The target is a DUF6385 domain-containing protein from Paenibacillus.

Target sequence: MTISPLFSEHQFIGFPVSSSISPLPWQKSGTKTMISYAVMNQGDHPVSVRLEISPNSFDSFIDSEEIVAAKEMKVLVPSRFLKWTRISASTQQSTGLGKIDVYVQAQSIGMS

Starting minibinder: QSIKDLFEKAEKENPQQEGLYEQFLQAKRAHKESGEYGKEVDEKLMRSFASENPAFEKAIDRIYAQ

Predicted structure:
Amino acid sequence: MTISPLFSEHQFIGFPVSSSISPLPWQKSGTKTMISYAVMNQGDHPVSVRLEISPNSFDSFIDSEEIVAAKEMKVLVPSRFLKWTRISASTQQSTGLGKIDVYVQAQSIGMS
Amino acid sequence: QSIKDLFEKAEKENPQQEGLYEQFLQAKRAHKESGEYGKEVDEKLMRSFASENPAFEKAIDRIYAQ
Repeated sequence: MTISPLFSEHQFIGFPVSSSISPLPWQKSGTKTMISYAVMNQGDHPVSVRLEISPNSFDSFIDSEEIVAAKEMKVLVPSRFLKWTRISASTQQSTGLGKIDVYVQAQSIGMS
Repeated sequence: QSIKDLFEKAEKENPQQEGLYEQFLQAKRAHKESGEYGKEVDEKLMRSFASENPAFEKAIDRIYAQ
């Protein structure tokens, strides 16, 4: 039996951000030992970003919230373990859309 | 073939992708409420929620081609 770390990555490039908070897809973090979200604000206005967690992908809890200034990046890591995690975001701009890139990077343990 | 059918097919093909259509509708509703919804936003949202499904992504290409 061999135990080894497995790395996985998924990304959402150019995700549109409206003034109403809207979600990115839930990620199944229950199979991960570590998961991190890097959020890069590609827009010209601040974006409010929430890291949401859920036991069932229906009911959500805000684990943390950040303001990501124009052209900056913030990294969010869940402080509490639940099976599902996601980013949701809204822009502070009054017209038009914000734009973010979200990188989901995770580590798990494989056994063979 | 409707967009709903595409999401339901993707969910059947990958059990880890539960509730994709409902999640897409939640994001779509938020963008419609802001008044900034259009064809480009619709495509970006669909691609985000269809990611990791090559057949679905190919169907999206056909829907939004040209």

All structures and binding changes here come from a prediction model and its scoring of the interface, not from lab measurements.

The first variant combines E33D in the binder's helix 2 with F49L in helix 3, and predicted binding is weaker than for its parent, the starting design. In the parent, E33 only grazes target S20, while the F49 ring rests against target L24 and P25. The variant cannot be placed reliably on the target. Losing a broad aromatic surface seems the likelier cause, but the swaps are not tested separately.

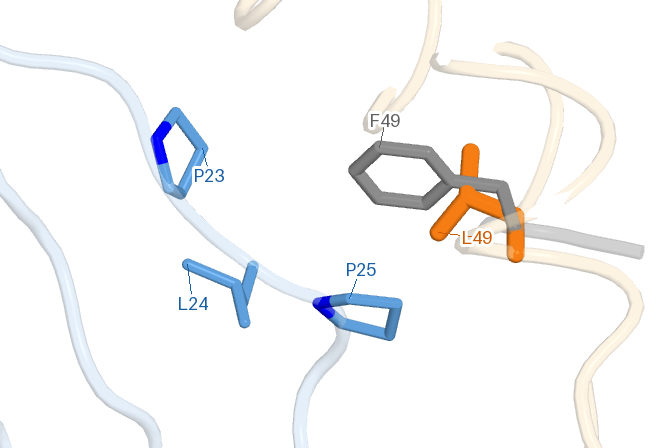
F49L near target P23, L24 and P25, overlaid on the parent's pose, with the old side chain gray, the new one orange and target residues blue. Here and below, any dashes link polar atoms that lie close in one sampled model; some don't hold up in repeat predictions, and the text doesn't count them.

Swapping Q23V and A30T together in helix 2 sharply decreases predicted affinity. The parent's Q23 lies against target W26 and hydrogen-bonds to its backbone, and A30 sits against target S22. Valine cannot make that bond, and both new residues branch close to the backbone, which helices tend to disfavor. Either effect could matter, but no dependable bound structure emerges to show which.

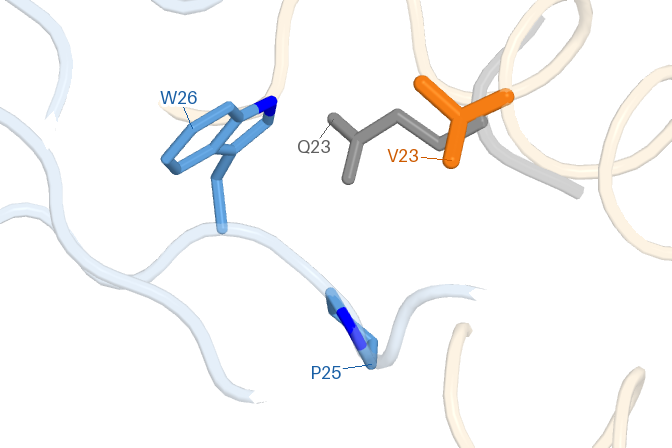
Q23V beside target P25 and W26, overlaid on the parent's pose.

With H31A in helix 2 and E36L in the following loop, the variant is far inferior by the score. Binder H31 normally touches target P16, V17 and S18 and hydrogen-bonds to the P16 backbone. Binder E36 meets target G96 and L97 and bonds to the G96 backbone. Neither new side chain can hydrogen-bond, which may be why the model finds no convincing placement.

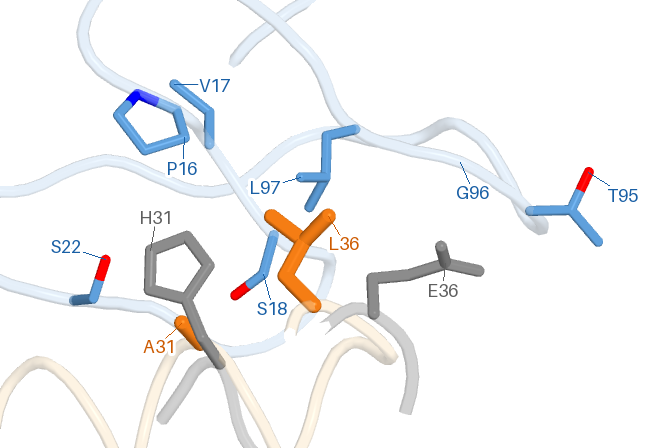
H31A and E36L overlaid on the parent's pose, near target P16, V17, S18, G96 and L97.

K44M, in helix 3, leaves predicted affinity about the same. Methionine keeps lysine's contact with target P16 and also reaches G14, while elsewhere binder Q16 comes against target K28. An uncharged chain of similar length appears to fit, but extra contacts need not bring a gain. The starting design remains the parent.

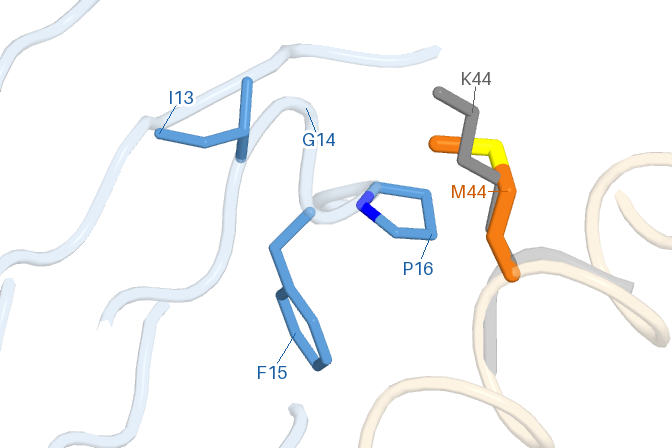
K44M alongside target I13, G14, F15 and P16.

Q16E, in the loop before helix 2, increases predicted affinity. The glutamine only brushes target W84, whereas the glutamate settles against target K28. The swap adds a negative charge with little change in size, so attraction to the positive lysine is a plausible explanation. This variant becomes the parent.

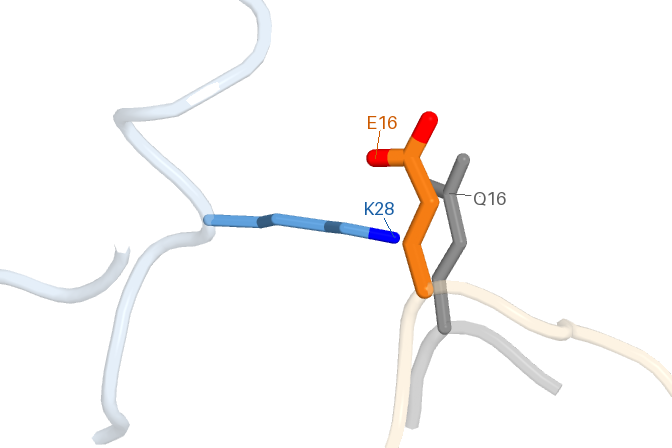
Q16E next to target K28.

In the loop after helix 3, E52A makes predicted binding weaker. The glutamate leans on target H10 and hydrogen-bonds to it, while alanine keeps no consistent contact with the target. A lone methyl group has neither the reach nor the polar atoms of glutamate, which probably accounts for the loss.

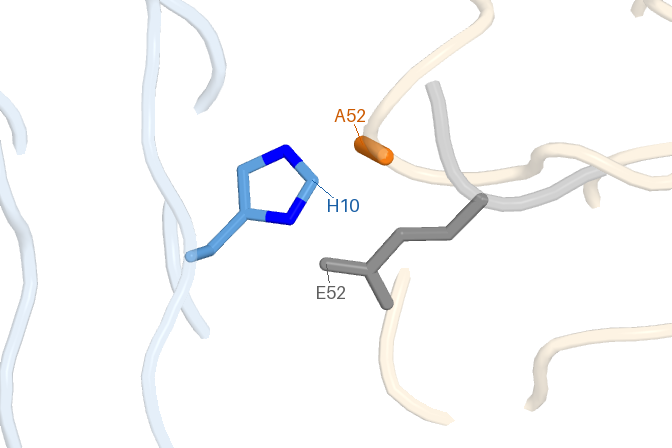
E52A near target H10, with the old binder overlaid on the new pose.

A variant pairing Q23L in helix 2 with S51N after helix 3 is far inferior by the score. In the parent, Q23 bonds to the backbone of target W26, and S51 bonds to target H10. Leucine cannot replace glutamine's bond, and asparagine holds its polar atoms farther out than serine does. The variant's binding position is uncertain, and neither swap can be blamed alone.

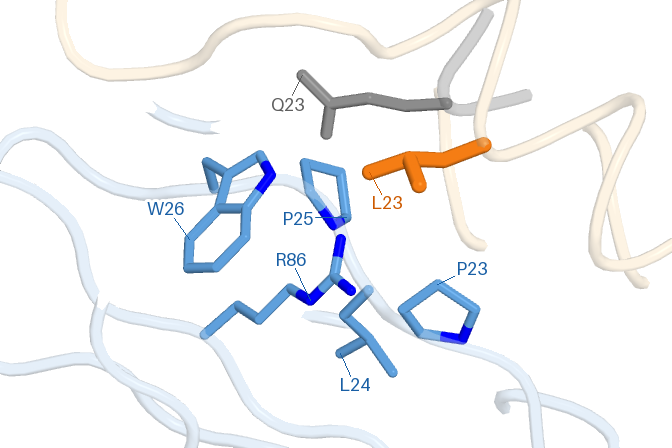
Q23L among target P23, L24, P25, W26 and R86.

P15Q, in the loop before helix 2, greatly decreases predicted affinity. The proline makes only glancing contact with target K28, yet with glutamine there the model cannot settle on a complex. So slight a contact does not explain the result. Proline restricts backbone motion, and it may hold this loop in a useful shape.

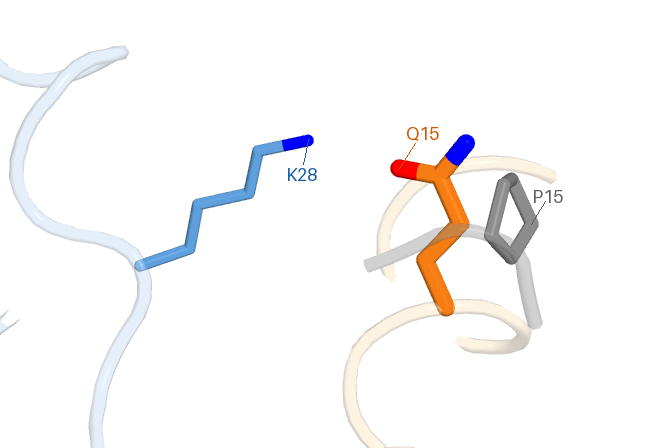
P15Q beside target K28.

At the same position, P15V gives weaker predicted binding, though the drop is smaller. Valine makes no lasting contact with the target. Its branched side chain limits the backbone more than glutamine does and less than proline does, so both results fit a role in shaping the loop. The parent keeps P15.

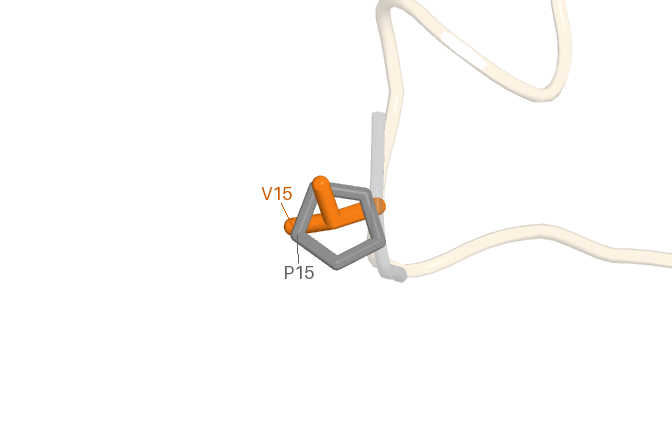
P15V, with no target residue near enough to be drawn.

The helix 3 swap L45I greatly increases predicted affinity. Leucine lies against target F15, whereas isoleucine, the same size but differently branched, lies against P16. Changes spread well beyond this spot. Binder Q17 now touches target H10 and hydrogen-bonds to Q27, and binder E18 meets target K28. Meanwhile binder Q23 lets go of target W26, and binder A27 leaves target P23. The gain may come from the binder reseating so that its loop engages more fully. L45I joins Q16E in the parent.

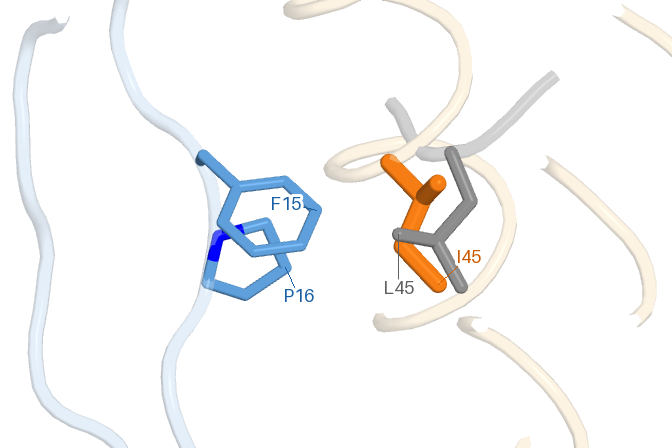
L45I beside target F15 and P16.

One turn along helix 3, S48L makes predicted binding much weaker. Serine touches target F15, and leucine reaches both F12 and F15, seemingly a good hydrophobic match. Binder K44 also gains a bond to the backbone of target I13. However, the newly acquired contacts of binder Q17 and E18 disappear, and Q23 returns to target W26. The added bulk appears to push the binder back toward its earlier seating.

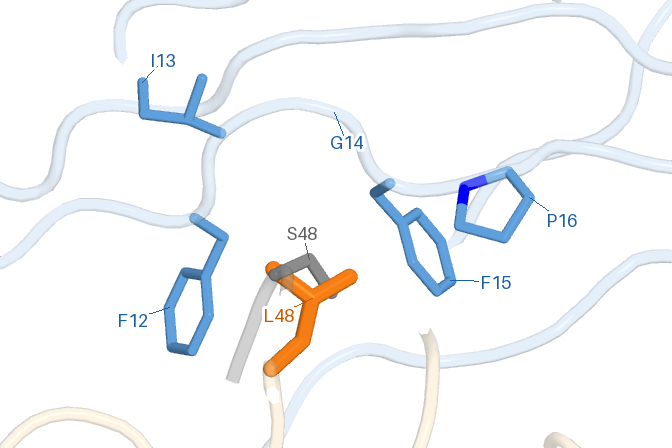
S48L along the target stretch from F12 to P16.

E52A, now made in the parent carrying I45, is far inferior by the score. Here the loop glutamate rests against target Q11, which alanine scarcely reaches. Binder H31 gains a contact with target V17, but this does not compensate. Shortening E52 has now been costly with either H10 or Q11 as its partner, suggesting that its reach to this target strand matters.

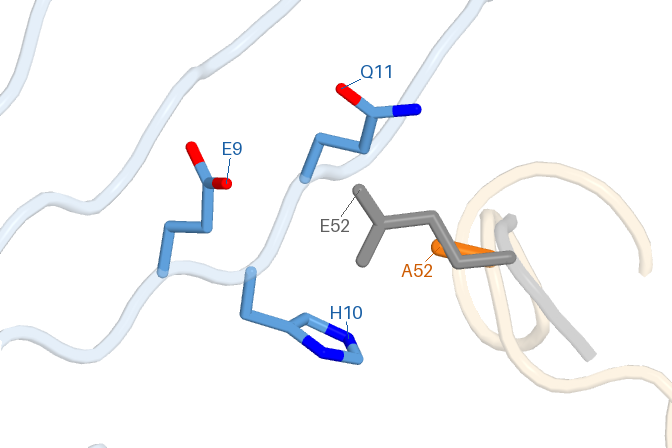
E52A near target E9, H10 and Q11.

With L20N in helix 2, predicted affinity decreases steeply. The parent's leucine sits against the nonpolar ring of target P25, and the variant yields no trustworthy bound arrangement. Asparagine is shorter, polar and less suited to a helix, so it could spoil both the hydrophobic contact and the structure supporting it.

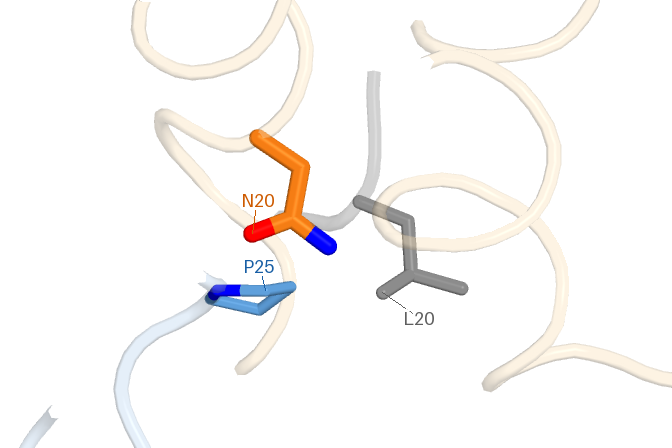
L20N next to target P25.

Combining E33I in helix 2 with K44E in helix 3 gives weaker predicted binding. Position 33 still only skims target S20, and position 44 still touches target P16, but the backbone of binder S34 loses a hydrogen bond to S20. Isoleucine may disturb the end of its helix, or the charge reversal at 44 may be unfavorable. This variant cannot distinguish the two.

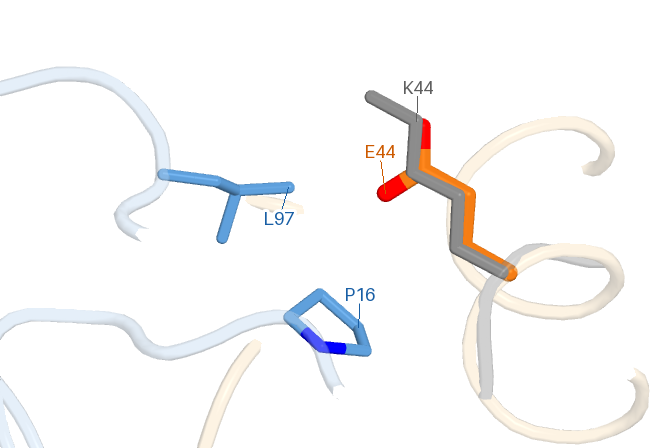
K44E with target P16 and L97.

Combining Q23S in helix 2 with K44M in helix 3 gives stronger predicted binding. Serine keeps the contact with target P25 but gives up glutamine's hydrogen bond to target R86, and methionine stays on target P16. The binder's loop also adjusts: E16 forms a backbone-to-backbone hydrogen bond with target K28, as P15 and E18 lose their contacts with that residue. Binder Q17 moves its hydrogen bond from target Q27 to H10, while resting against Q27.

A smaller residue at 23 may let the loop settle against the target strand. K44M alone was neutral, but in a different parent, so the credit stays with the pair. Both swaps are carried forward.

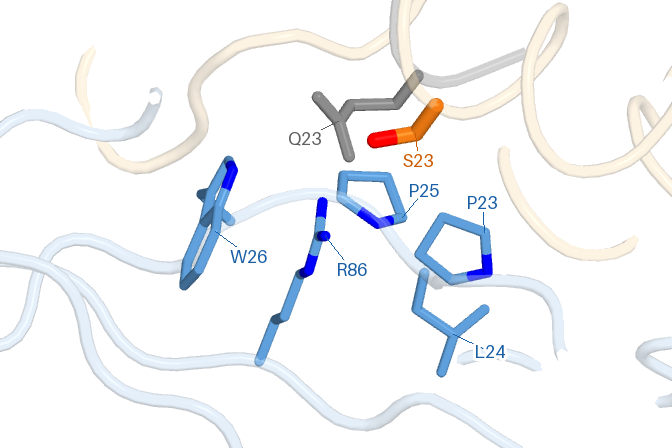
Q23S among target P23, L24, P25, W26 and R86.

E36L on its own, in the loop between helices 2 and 3, decreases predicted affinity. Leucine still touches target G96 and L97 but loses glutamate's bond to the G96 backbone and its contact with target S18. Binder S34 also loses its bond to S18, and Q17 shifts from target H10 toward Q27. New contacts of binder S23 with target P23 and binder H31 with target L97 do not offset this. The site seems to need a hydrogen-bond acceptor, consistent with the earlier double swap.

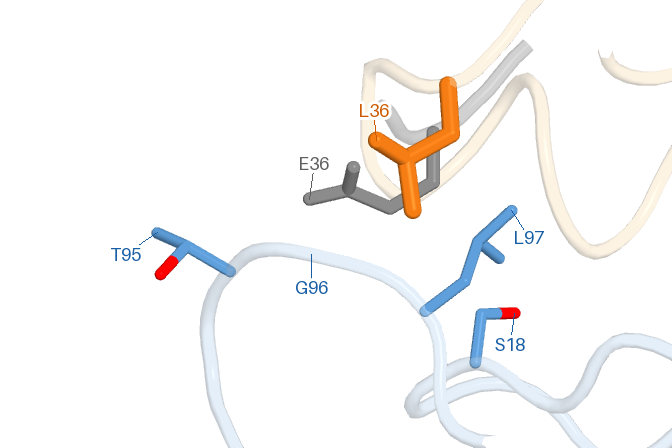
E36L near target S18, T95, G96 and L97.

The helix 2 swap Q26K is about level with the parent by the score. Both side chains lie against target P23, but lysine brings a positive charge close to the positive R86 of the target. Elsewhere, binder M44 gains contact with target L97, and binder H31 loses a bond to target S18. These effects may be small or may cancel, and the swap is not kept.

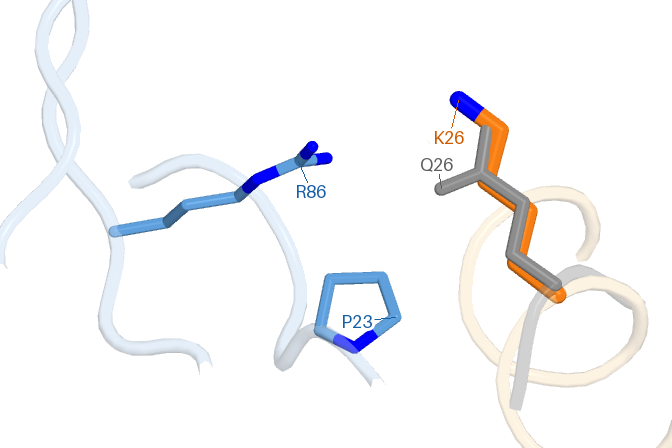
Q26K beside target P23 and R86.

E33K, farther along helix 2, leaves predicted binding essentially unchanged. Glutamate and lysine alike make only marginal contact with target S20. Tolerance of a full charge reversal suggests that this side chain mostly faces solvent. The parent retains E33.

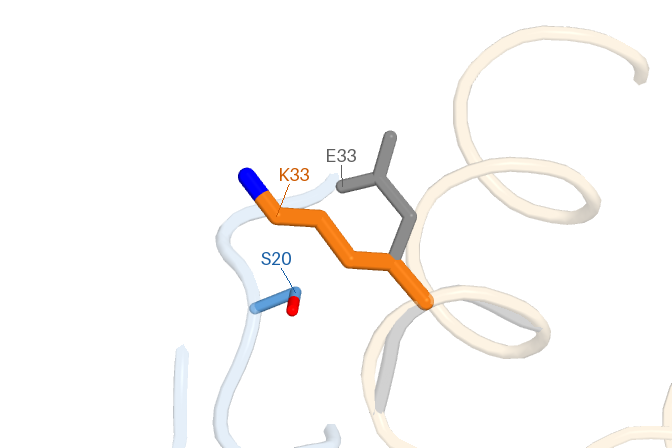
E33K near target S20.

The best design overall carries Q16E, Q23S, K44M and L45I. Its predicted binding is much stronger than that of the starting design, and its interface is modelled with confidence.

Final sequence: QSIKDLFEKAEKENPEQEGLYESFLQAKRAHKESGEYGKEVDEMIMRSFASENPAFEKAIDRIYAQ

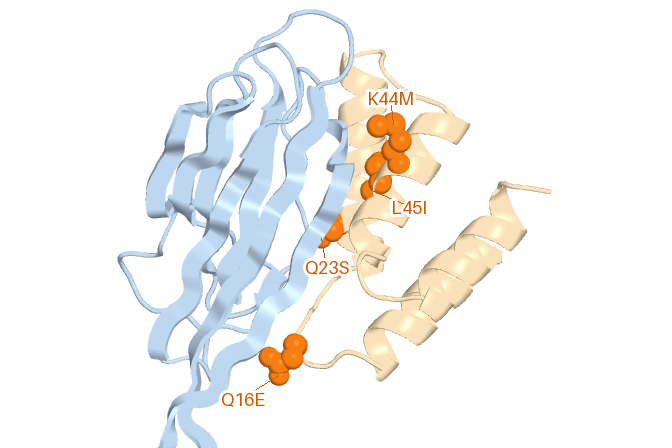
The whole final complex, with the target pale blue, the binder pale orange and the side chains that differ from the start as orange spheres.

The predictions favor a binder that covers the target's nonpolar F12, F15, P16, L24 and P25 with carefully sized side chains. On the binder, that means leucine at 20 against P25, isoleucine at 45 against P16, and probably an aromatic ring at 49, which spans F12, F15, L24 and P25. Small serine is preferred to leucine at 48, and serine at 23 is favored together with methionine at 44.

Around this center, the predictions favor polar residues that reach the target's strands and loops. Binder position 16 suits glutamate, which in the final model forms a salt bridge with target K32. The backbones of binder E16 and E18 pair with target K28 and W26, Q17 bonds to target H10, and proline at 15 probably shapes this loop. Glutamates are worth keeping at 36, for the backbone of target G96, and at 52, for target Q11. Binder H31 bonds to target P16 and S18, although it is never changed alone.

By these predictions, the things to avoid are replacing P15, making position 20 polar, adding bulk at 48, shortening E52 and removing the hydrogen-bonding group at 36. Placing a positive charge at 26 or 33 offers no predicted benefit.